Interviewer: How does a binder cover a hydrophobic patch ringed by arginines, burying carbon while leaving those charges satisfied? That is the problem posed by this site on a PadR family transcriptional regulator from Microbacteriaceae.

The target is: MKNQLSSTSFWILSALASGRMHGYAILRDVERSTEGDVTLRVTTLYAALERLEADDLIRQDGEQVVDGRARRYFVLTDSGRLRLQESADRMQRAADHARSRIRPQAPHLAPPKAAEA

The starting minibinder, of 75 residues, is: SNDELADFFLEFMFPFLEKSKDGNLEGLIEFLKEYGDKENPMIKELLEMLEKLKEEGVEDIDEAFERVQKILESQ

Predicted complex (target, then binder):
Amino acid sequence: MKNQLSSTSFWILSALASGRMHGYAILRDVERSTEGDVTLRVTTLYAALERLEADDLIRQDGEQVVDGRARRYFVLTDSGRLRLQESADRMQRAADHARSRIRPQAPHLAPPKAAEA
Amino acid sequence: SNDELADFFLEFMFPFLEKSKDGNLEGLIEFLKEYGDKENPMIKELLEMLEKLKEEGVEDIDEAFERVQKILESQ
């Protein structure tokens, strides 16, 4: 049984792979990295962070009160880094598969038709 | 830039959501009044914007956040 990251979780982990971030930084990074294709609602971001923390894929790294506000920072765990790597590898294989089926002007190099069992 | 107030707003939404996962804008406003530093001008500014949105019928906190962002971007 495969553990696939949701799209939301994939982009959150990707953001944190570049360094620790607080919640608003994650939200902005995801929107920018996806060129607006993914815009997270705050409640969606919160629920995803809670789930990722419960799964030990991220953890909080410091909470400070500055000018009357608490600021939570998040980082990837070792498990989070591994899960992100596995997800990225799976996406790469899926993209390669799709491209192998899309050949508008490609030479006829299709693999031999499989003998049916 | 406008990111400072939006960042500030989000930092209060997280503890509010921890306390009330089904909370609405009215509840968030009460949370800010109870736990926000009233001498902080950002608290005053945020409350003023949120009270106006509540008067306009906004109940959803995600909508409230988006409306605040749009207001700040238009300035």

Designer: The binder meets the site mainly through helices 1 and 4. Every structure and binding effect here is a computed prediction, with no measurement behind it. Each replacement goes into the working design, meaning the best so far.

Interviewer: What does p.Glu18Ser do in binder helix 1?

Designer: It gives a predicted loss. Glutamate forms a salt bridge with target Arg72, whereas serine only grazes target Tyr46. Bridges from binder Asp60 and Asp62 to target Arg41 also disappear, so lost charge pairing is a plausible cause.

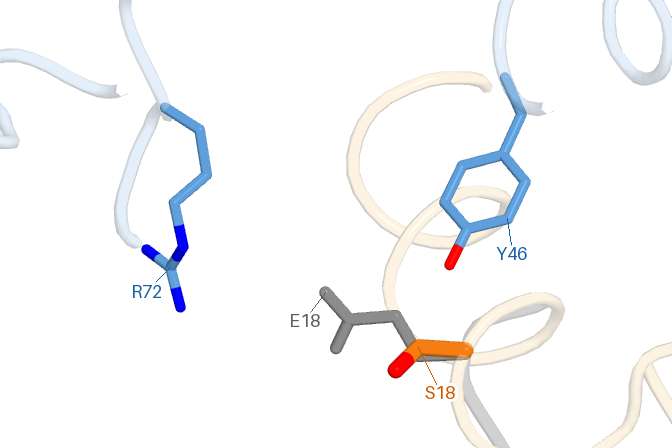
Binder p.Glu18Ser near target Tyr46 and Arg72, with the old side chain gray, the new orange and target residues blue. These views use one predicted model apiece and draw its polar contacts as dashes; the discussion ignores those that don't recur across predictions.

Interviewer: And p.Ala6Leu with p.Phe8Met, in the same helix?

Designer: The pair scores above the start and becomes the working design. Position 6 still rests against target Tyr24, and position 8 against target Arg69. Leucine may cover the tyrosine ring more fully, but neither replacement can be credited alone.

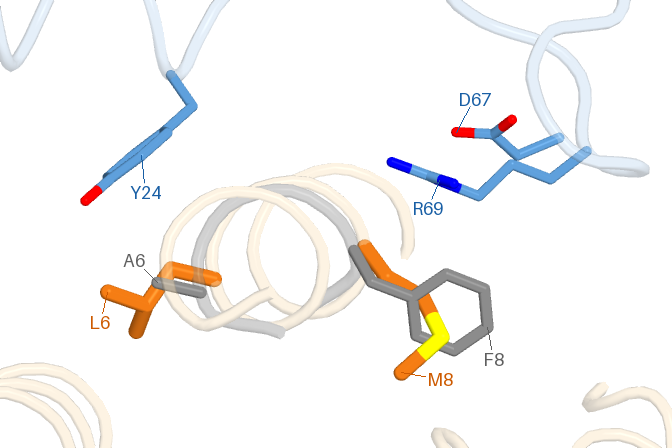
Binder p.Ala6Leu and p.Phe8Met with target Tyr24, Asp67 and Arg69.

Interviewer: Further along helix 1, what about p.Phe14His?

Designer: The predicted loss is large. Phenylalanine nestles among target Val42, Leu45, Tyr46, Leu49 and Phe74. Histidine keeps only Tyr46 of these and hydrogen-bonds to target Arg72, apparently poor compensation for leaving a hydrophobic pocket.

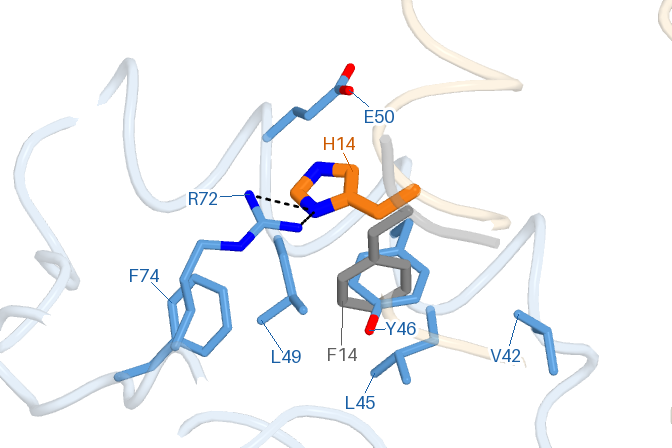
Binder p.Phe14His with target Leu45, Tyr46, Leu49 and Arg72.

Interviewer: How does p.Ile61Gln fare in helix 4?

Designer: It scores below the working design. Isoleucine lies against target Thr43, which glutamine hardly reaches. A nonpolar neighbor probably suits the threonine's methyl group better, and a new bridge from binder Glu11 to target Arg72 does not make up the difference.

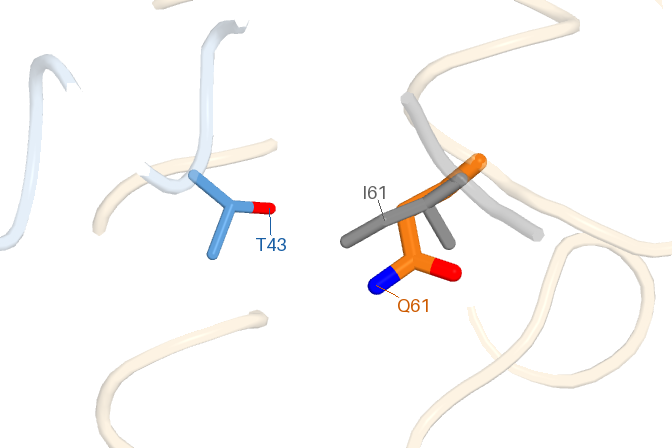
Binder p.Ile61Gln beside target Thr43.

Interviewer: What of the nearby charge reversal, p.Glu63Lys?

Designer: Predicted binding is about level, so Glu63 stays. It only skims target Arg41, and lysine finds no lasting partner, which suggests that this charge matters little.

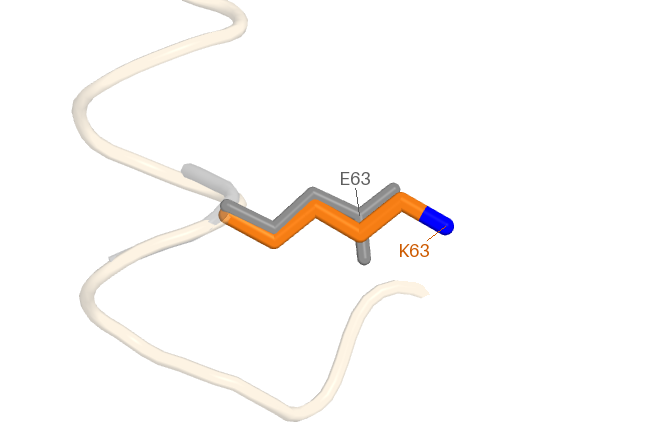
Binder p.Glu63Lys, with no target residue close enough to draw.

Interviewer: And p.Asp60Leu, in the loop before helix 4?

Designer: That design is expected to be a weaker binder. Aspartate pairs with target Arg41, while leucine has no charge to offer and makes no stable contact with the target.

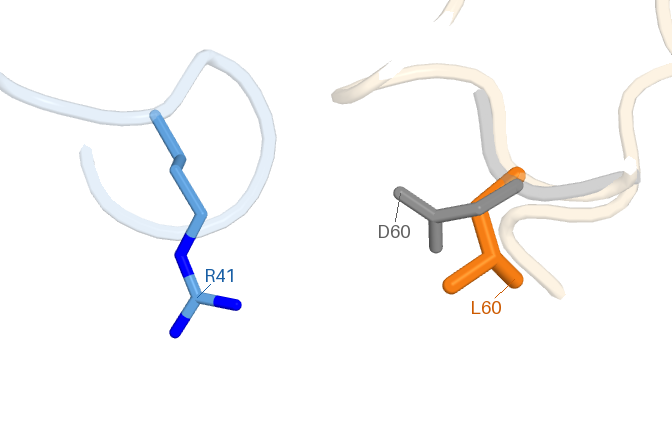
Binder p.Asp60Leu near target Arg41.

Interviewer: What happens with p.Phe14Met?

Designer: It scores far below the working design. Methionine retains target Tyr46 but loses Val42, Leu45, Leu49 and Phe74. Hydrophobicity alone seems insufficient, perhaps because a flexible chain cannot fill the space as a flat ring does.

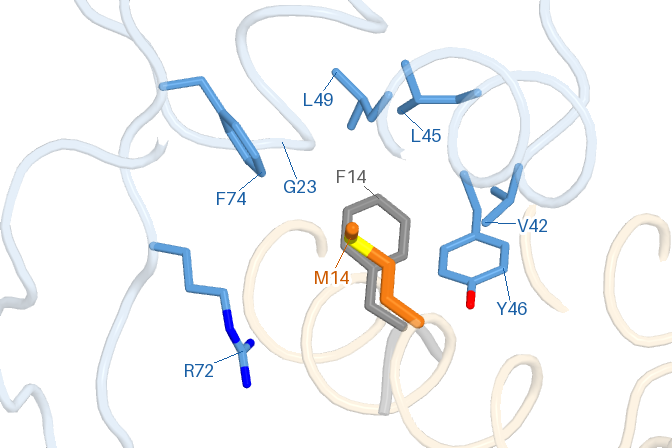
Binder p.Phe14Met with target Val42, Leu45, Tyr46, Leu49 and Phe74.

Interviewer: And with p.Phe14Tyr?

Designer: Again there is a large predicted loss. Tyrosine touches target Tyr46 and Arg72 but leaves the rest of the pocket, which may have no room for a hydroxyl. Binder Leu10 also loses target Gly23, and binder Leu17 loses target Tyr46.

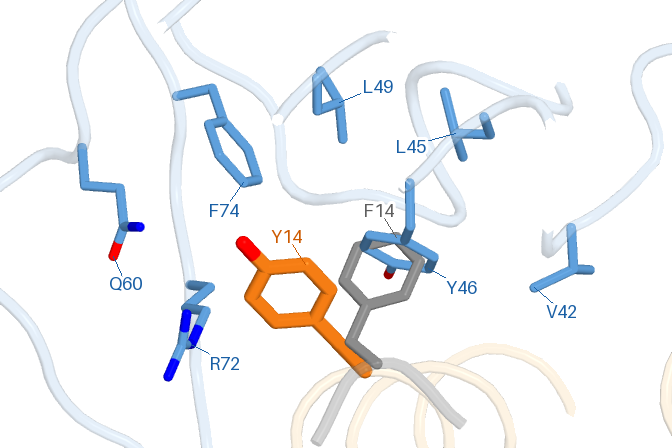
Binder p.Phe14Tyr with target Leu45, Tyr46, Arg72 and Phe74.

Interviewer: One helical turn onward, what does p.Leu17Phe do?

Designer: Weaker binding is expected. Either side chain meets target Thr43 and Tyr46, but with the ring present, binder Phe14 loses target Val42 and binder Ile61 loses target Thr43. The extra bulk may displace its neighbors.

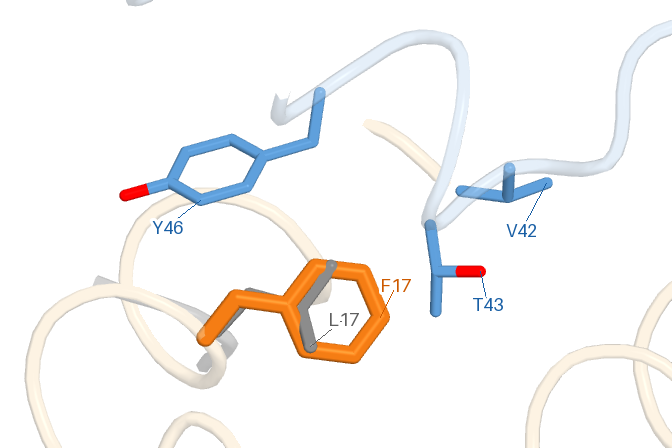
Binder p.Leu17Phe beside target Val42, Thr43 and Tyr46.

Interviewer: In helix 4, how about p.Asp62Trp?

Designer: It brings a large predicted loss. Aspartate bridges to target Arg41 and hydrogen-bonds to the backbone of target Val42 and Thr43, as well as the Thr43 side chain. Tryptophan leans on target Val42, Thr43 and Tyr46 without those bonds, and binder Met13 and Phe14 lose hydrophobic contacts. Stranding the backbone groups is probably costly.

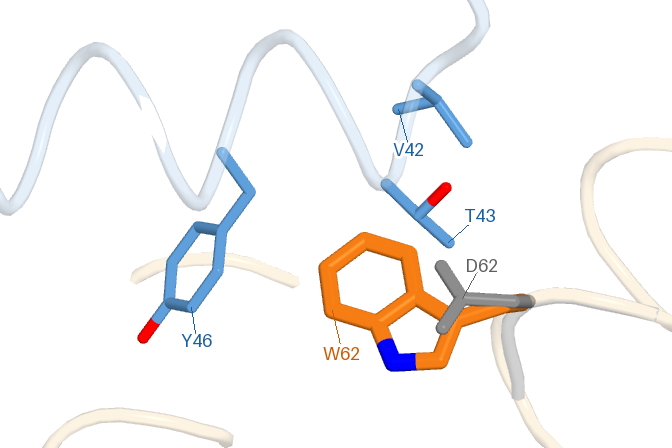
Binder p.Asp62Trp with target Val42, Thr43 and Tyr46, the old binder laid onto the new pose.

Interviewer: Back in helix 1, what follows from p.Asp7Ala?

Designer: A predicted gain, and it is carried forward. Aspartate hydrogen-bonds to target His22 and bridges to target Arg69 and Arg71, while alanine keeps only the contact with target Tyr24. However, binder Glu4 and Glu11 now pair with Arg71. Removing an acid from between them may ease crowding of like charges, and alanine also favors a helix.

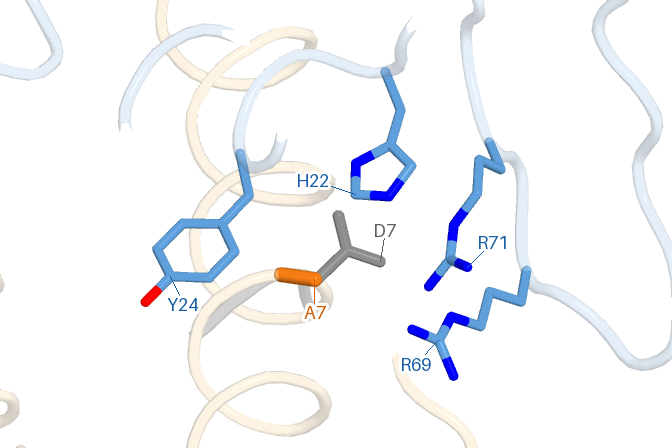
Binder p.Asp7Ala with target His22, Tyr24, Arg69 and Arg71.

Interviewer: How does p.Glu18Ser fare in this working design?

Designer: It scores about the same and is not kept. Here Glu18 only brushes target Tyr46 and Arg72, and serine still brushes Tyr46. Having no bridge to lose at position 18 may explain the milder result, although binder Glu11 does lose its bridge to target Arg71.

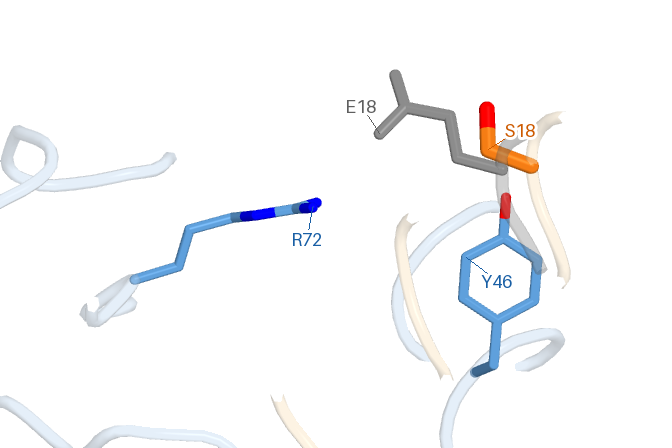
Binder p.Glu18Ser beside target Tyr46 and Arg72.

Interviewer: What about p.Ile61Trp?

Designer: The prediction is essentially unchanged, so isoleucine remains. Tryptophan, unlike glutamine, maintains the contact with target Thr43, consistent with a need for nonpolar surface. Binder Leu10 and Phe14 shed some contacts, while binder Glu18 gains a backbone hydrogen bond to target Tyr46.

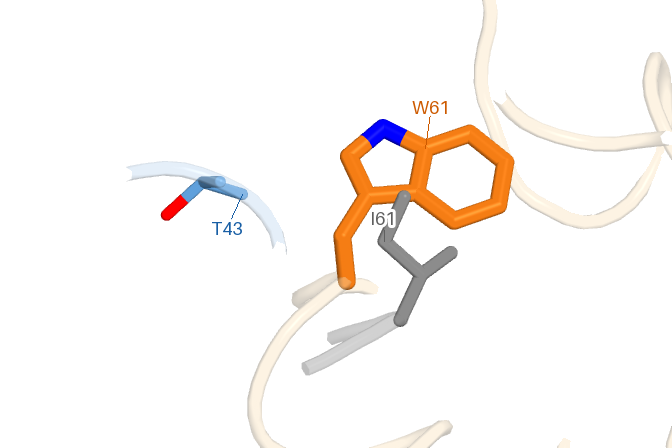
Binder p.Ile61Trp next to target Thr43.

Interviewer: And shortening a helix 1 acid with p.Glu11Asp?

Designer: This is expected to be a stronger binder, and it becomes the working design. Glutamate touches and pairs with target Arg71, whereas aspartate does so with both Arg69 and Arg71. The shorter chain seems to hold its charge where the arginines can share it.

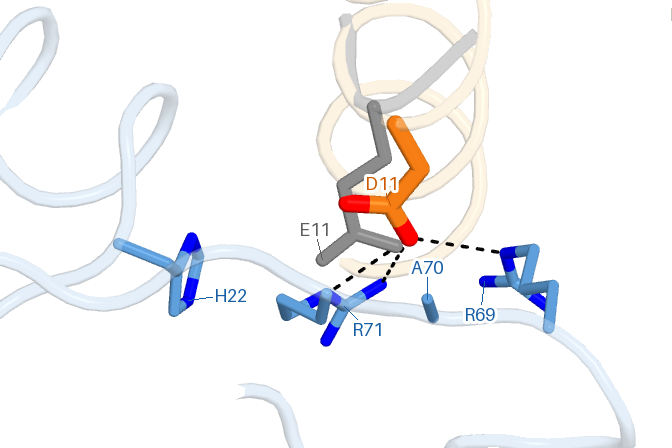
Binder p.Glu11Asp with target His22, Arg69, Ala70 and Arg71.

Interviewer: What do p.Asp62Phe and p.Phe65Met do together in helix 4?

Designer: They score below the working design. Position 62 trades its hydrogen bonds to target Val42 and Thr43 for ring contact with Thr43 and Tyr46. Position 65 keeps target Val42 but exchanges Tyr24 for Thr43. Binder Glu66 gains a hydrogen bond to target Thr43, while binder Glu4 loses its arginine bridges. Losing the aspartate's bonds may be responsible, though the replacements cannot be separated.

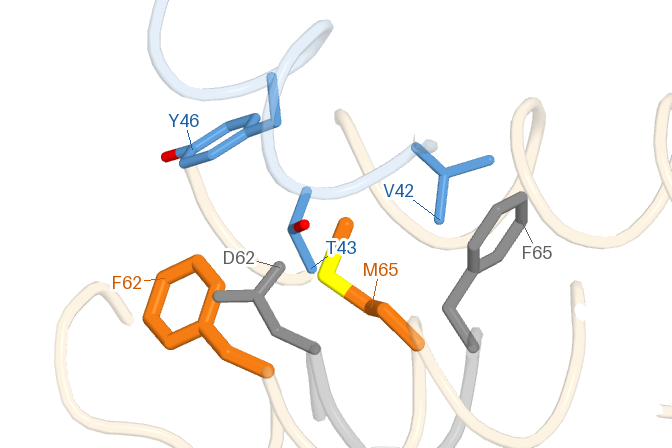
Binder p.Asp62Phe and p.Phe65Met with target Val42, Thr43 and Tyr46, the old binder laid onto the new pose.

Interviewer: What is the result of p.Phe14Ser?

Designer: A predicted loss. Phenylalanine now contacts target Gly23, Leu45, Tyr46, Leu49 and Phe74. Serine keeps Tyr46 and hydrogen-bonds to target Arg72, presumably leaving the pocket unfilled. The contacts do not explain why it costs less than histidine.

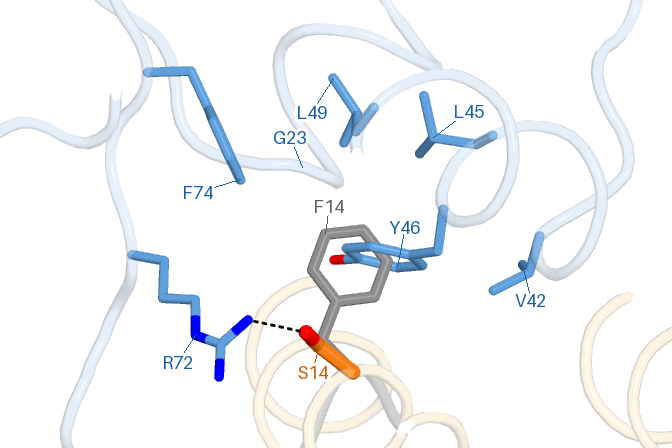
Binder p.Phe14Ser with target Gly23, Tyr46, Leu49 and Arg72.

Interviewer: And p.Ser74Ala, near the end of helix 4?

Designer: It scores level with the working design, and serine stays. Neither side chain engages the target in a sustained way.

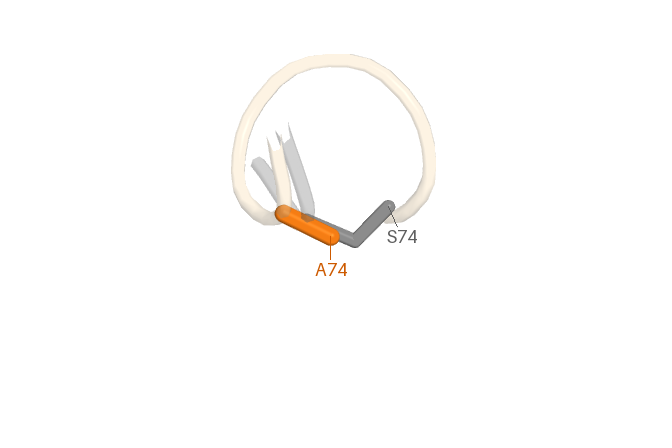
Binder p.Ser74Ala, with no target residue near enough to show.

Interviewer: How does p.Phe14Thr compare?

Designer: It is expected to be a much weaker binder. Threonine hydrogen-bonds to target Tyr46 and touches Arg72, but gives up Gly23, Leu45, Leu49 and Phe74. Binder Leu10 and Leu17 also lose target Gly23 and Tyr46, respectively. A polar bond again appears unable to replace the buried ring.

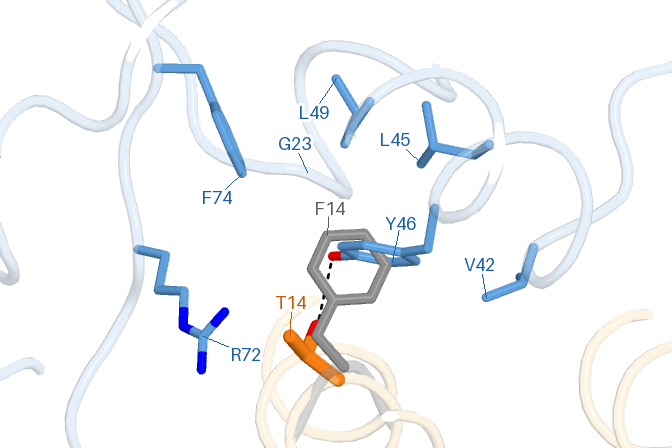
Binder p.Phe14Thr with target Leu45, Tyr46, Arg72 and Phe74.

Interviewer: Which design is best overall?

Designer: The one carrying p.Ala6Leu, p.Asp7Ala, p.Phe8Met and p.Glu11Asp. It scores far above the start, and its interface is predicted with confidence.

Its sequence is: SNDELLAMFLDFMFPFLEKSKDGNLEGLIEFLKEYGDKENPMIKELLEMLEKLKEEGVEDIDEAFERVQKILESQ

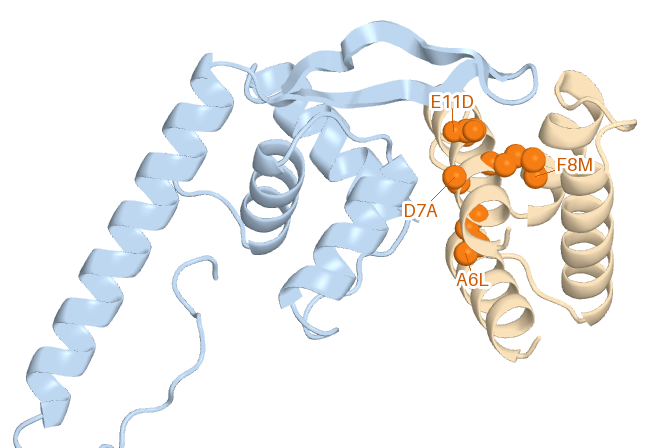
The final complex, with the target pale blue, the binder pale orange and side chains that differ from the start as orange spheres.

Interviewer: So what does this target want from a binder?

Designer: The predictions favor phenylalanine at binder position 14, seated among target Leu45, Tyr46, Leu49 and Phe74 and flanked by binder Leu10 and Leu17. They favor binder Asp62 bonding to the backbone of target Val42 and Thr43, Asp60 facing target Arg41, and a nonpolar side chain at 61. Toward target Tyr24, Arg69 and Arg71, they prefer binder Ala7 and Asp11, with Leu6 and Met8 supported only as a pair. Binder Glu18 seems useful when it reaches target Arg72, while positions 63 and 74 appear to matter little. They argue against polar or flexible substitutes at 14, even tyrosine, against extra bulk at 17 or an additional acid at 7, and against trading the aspartates at 60 and 62 for hydrophobic side chains.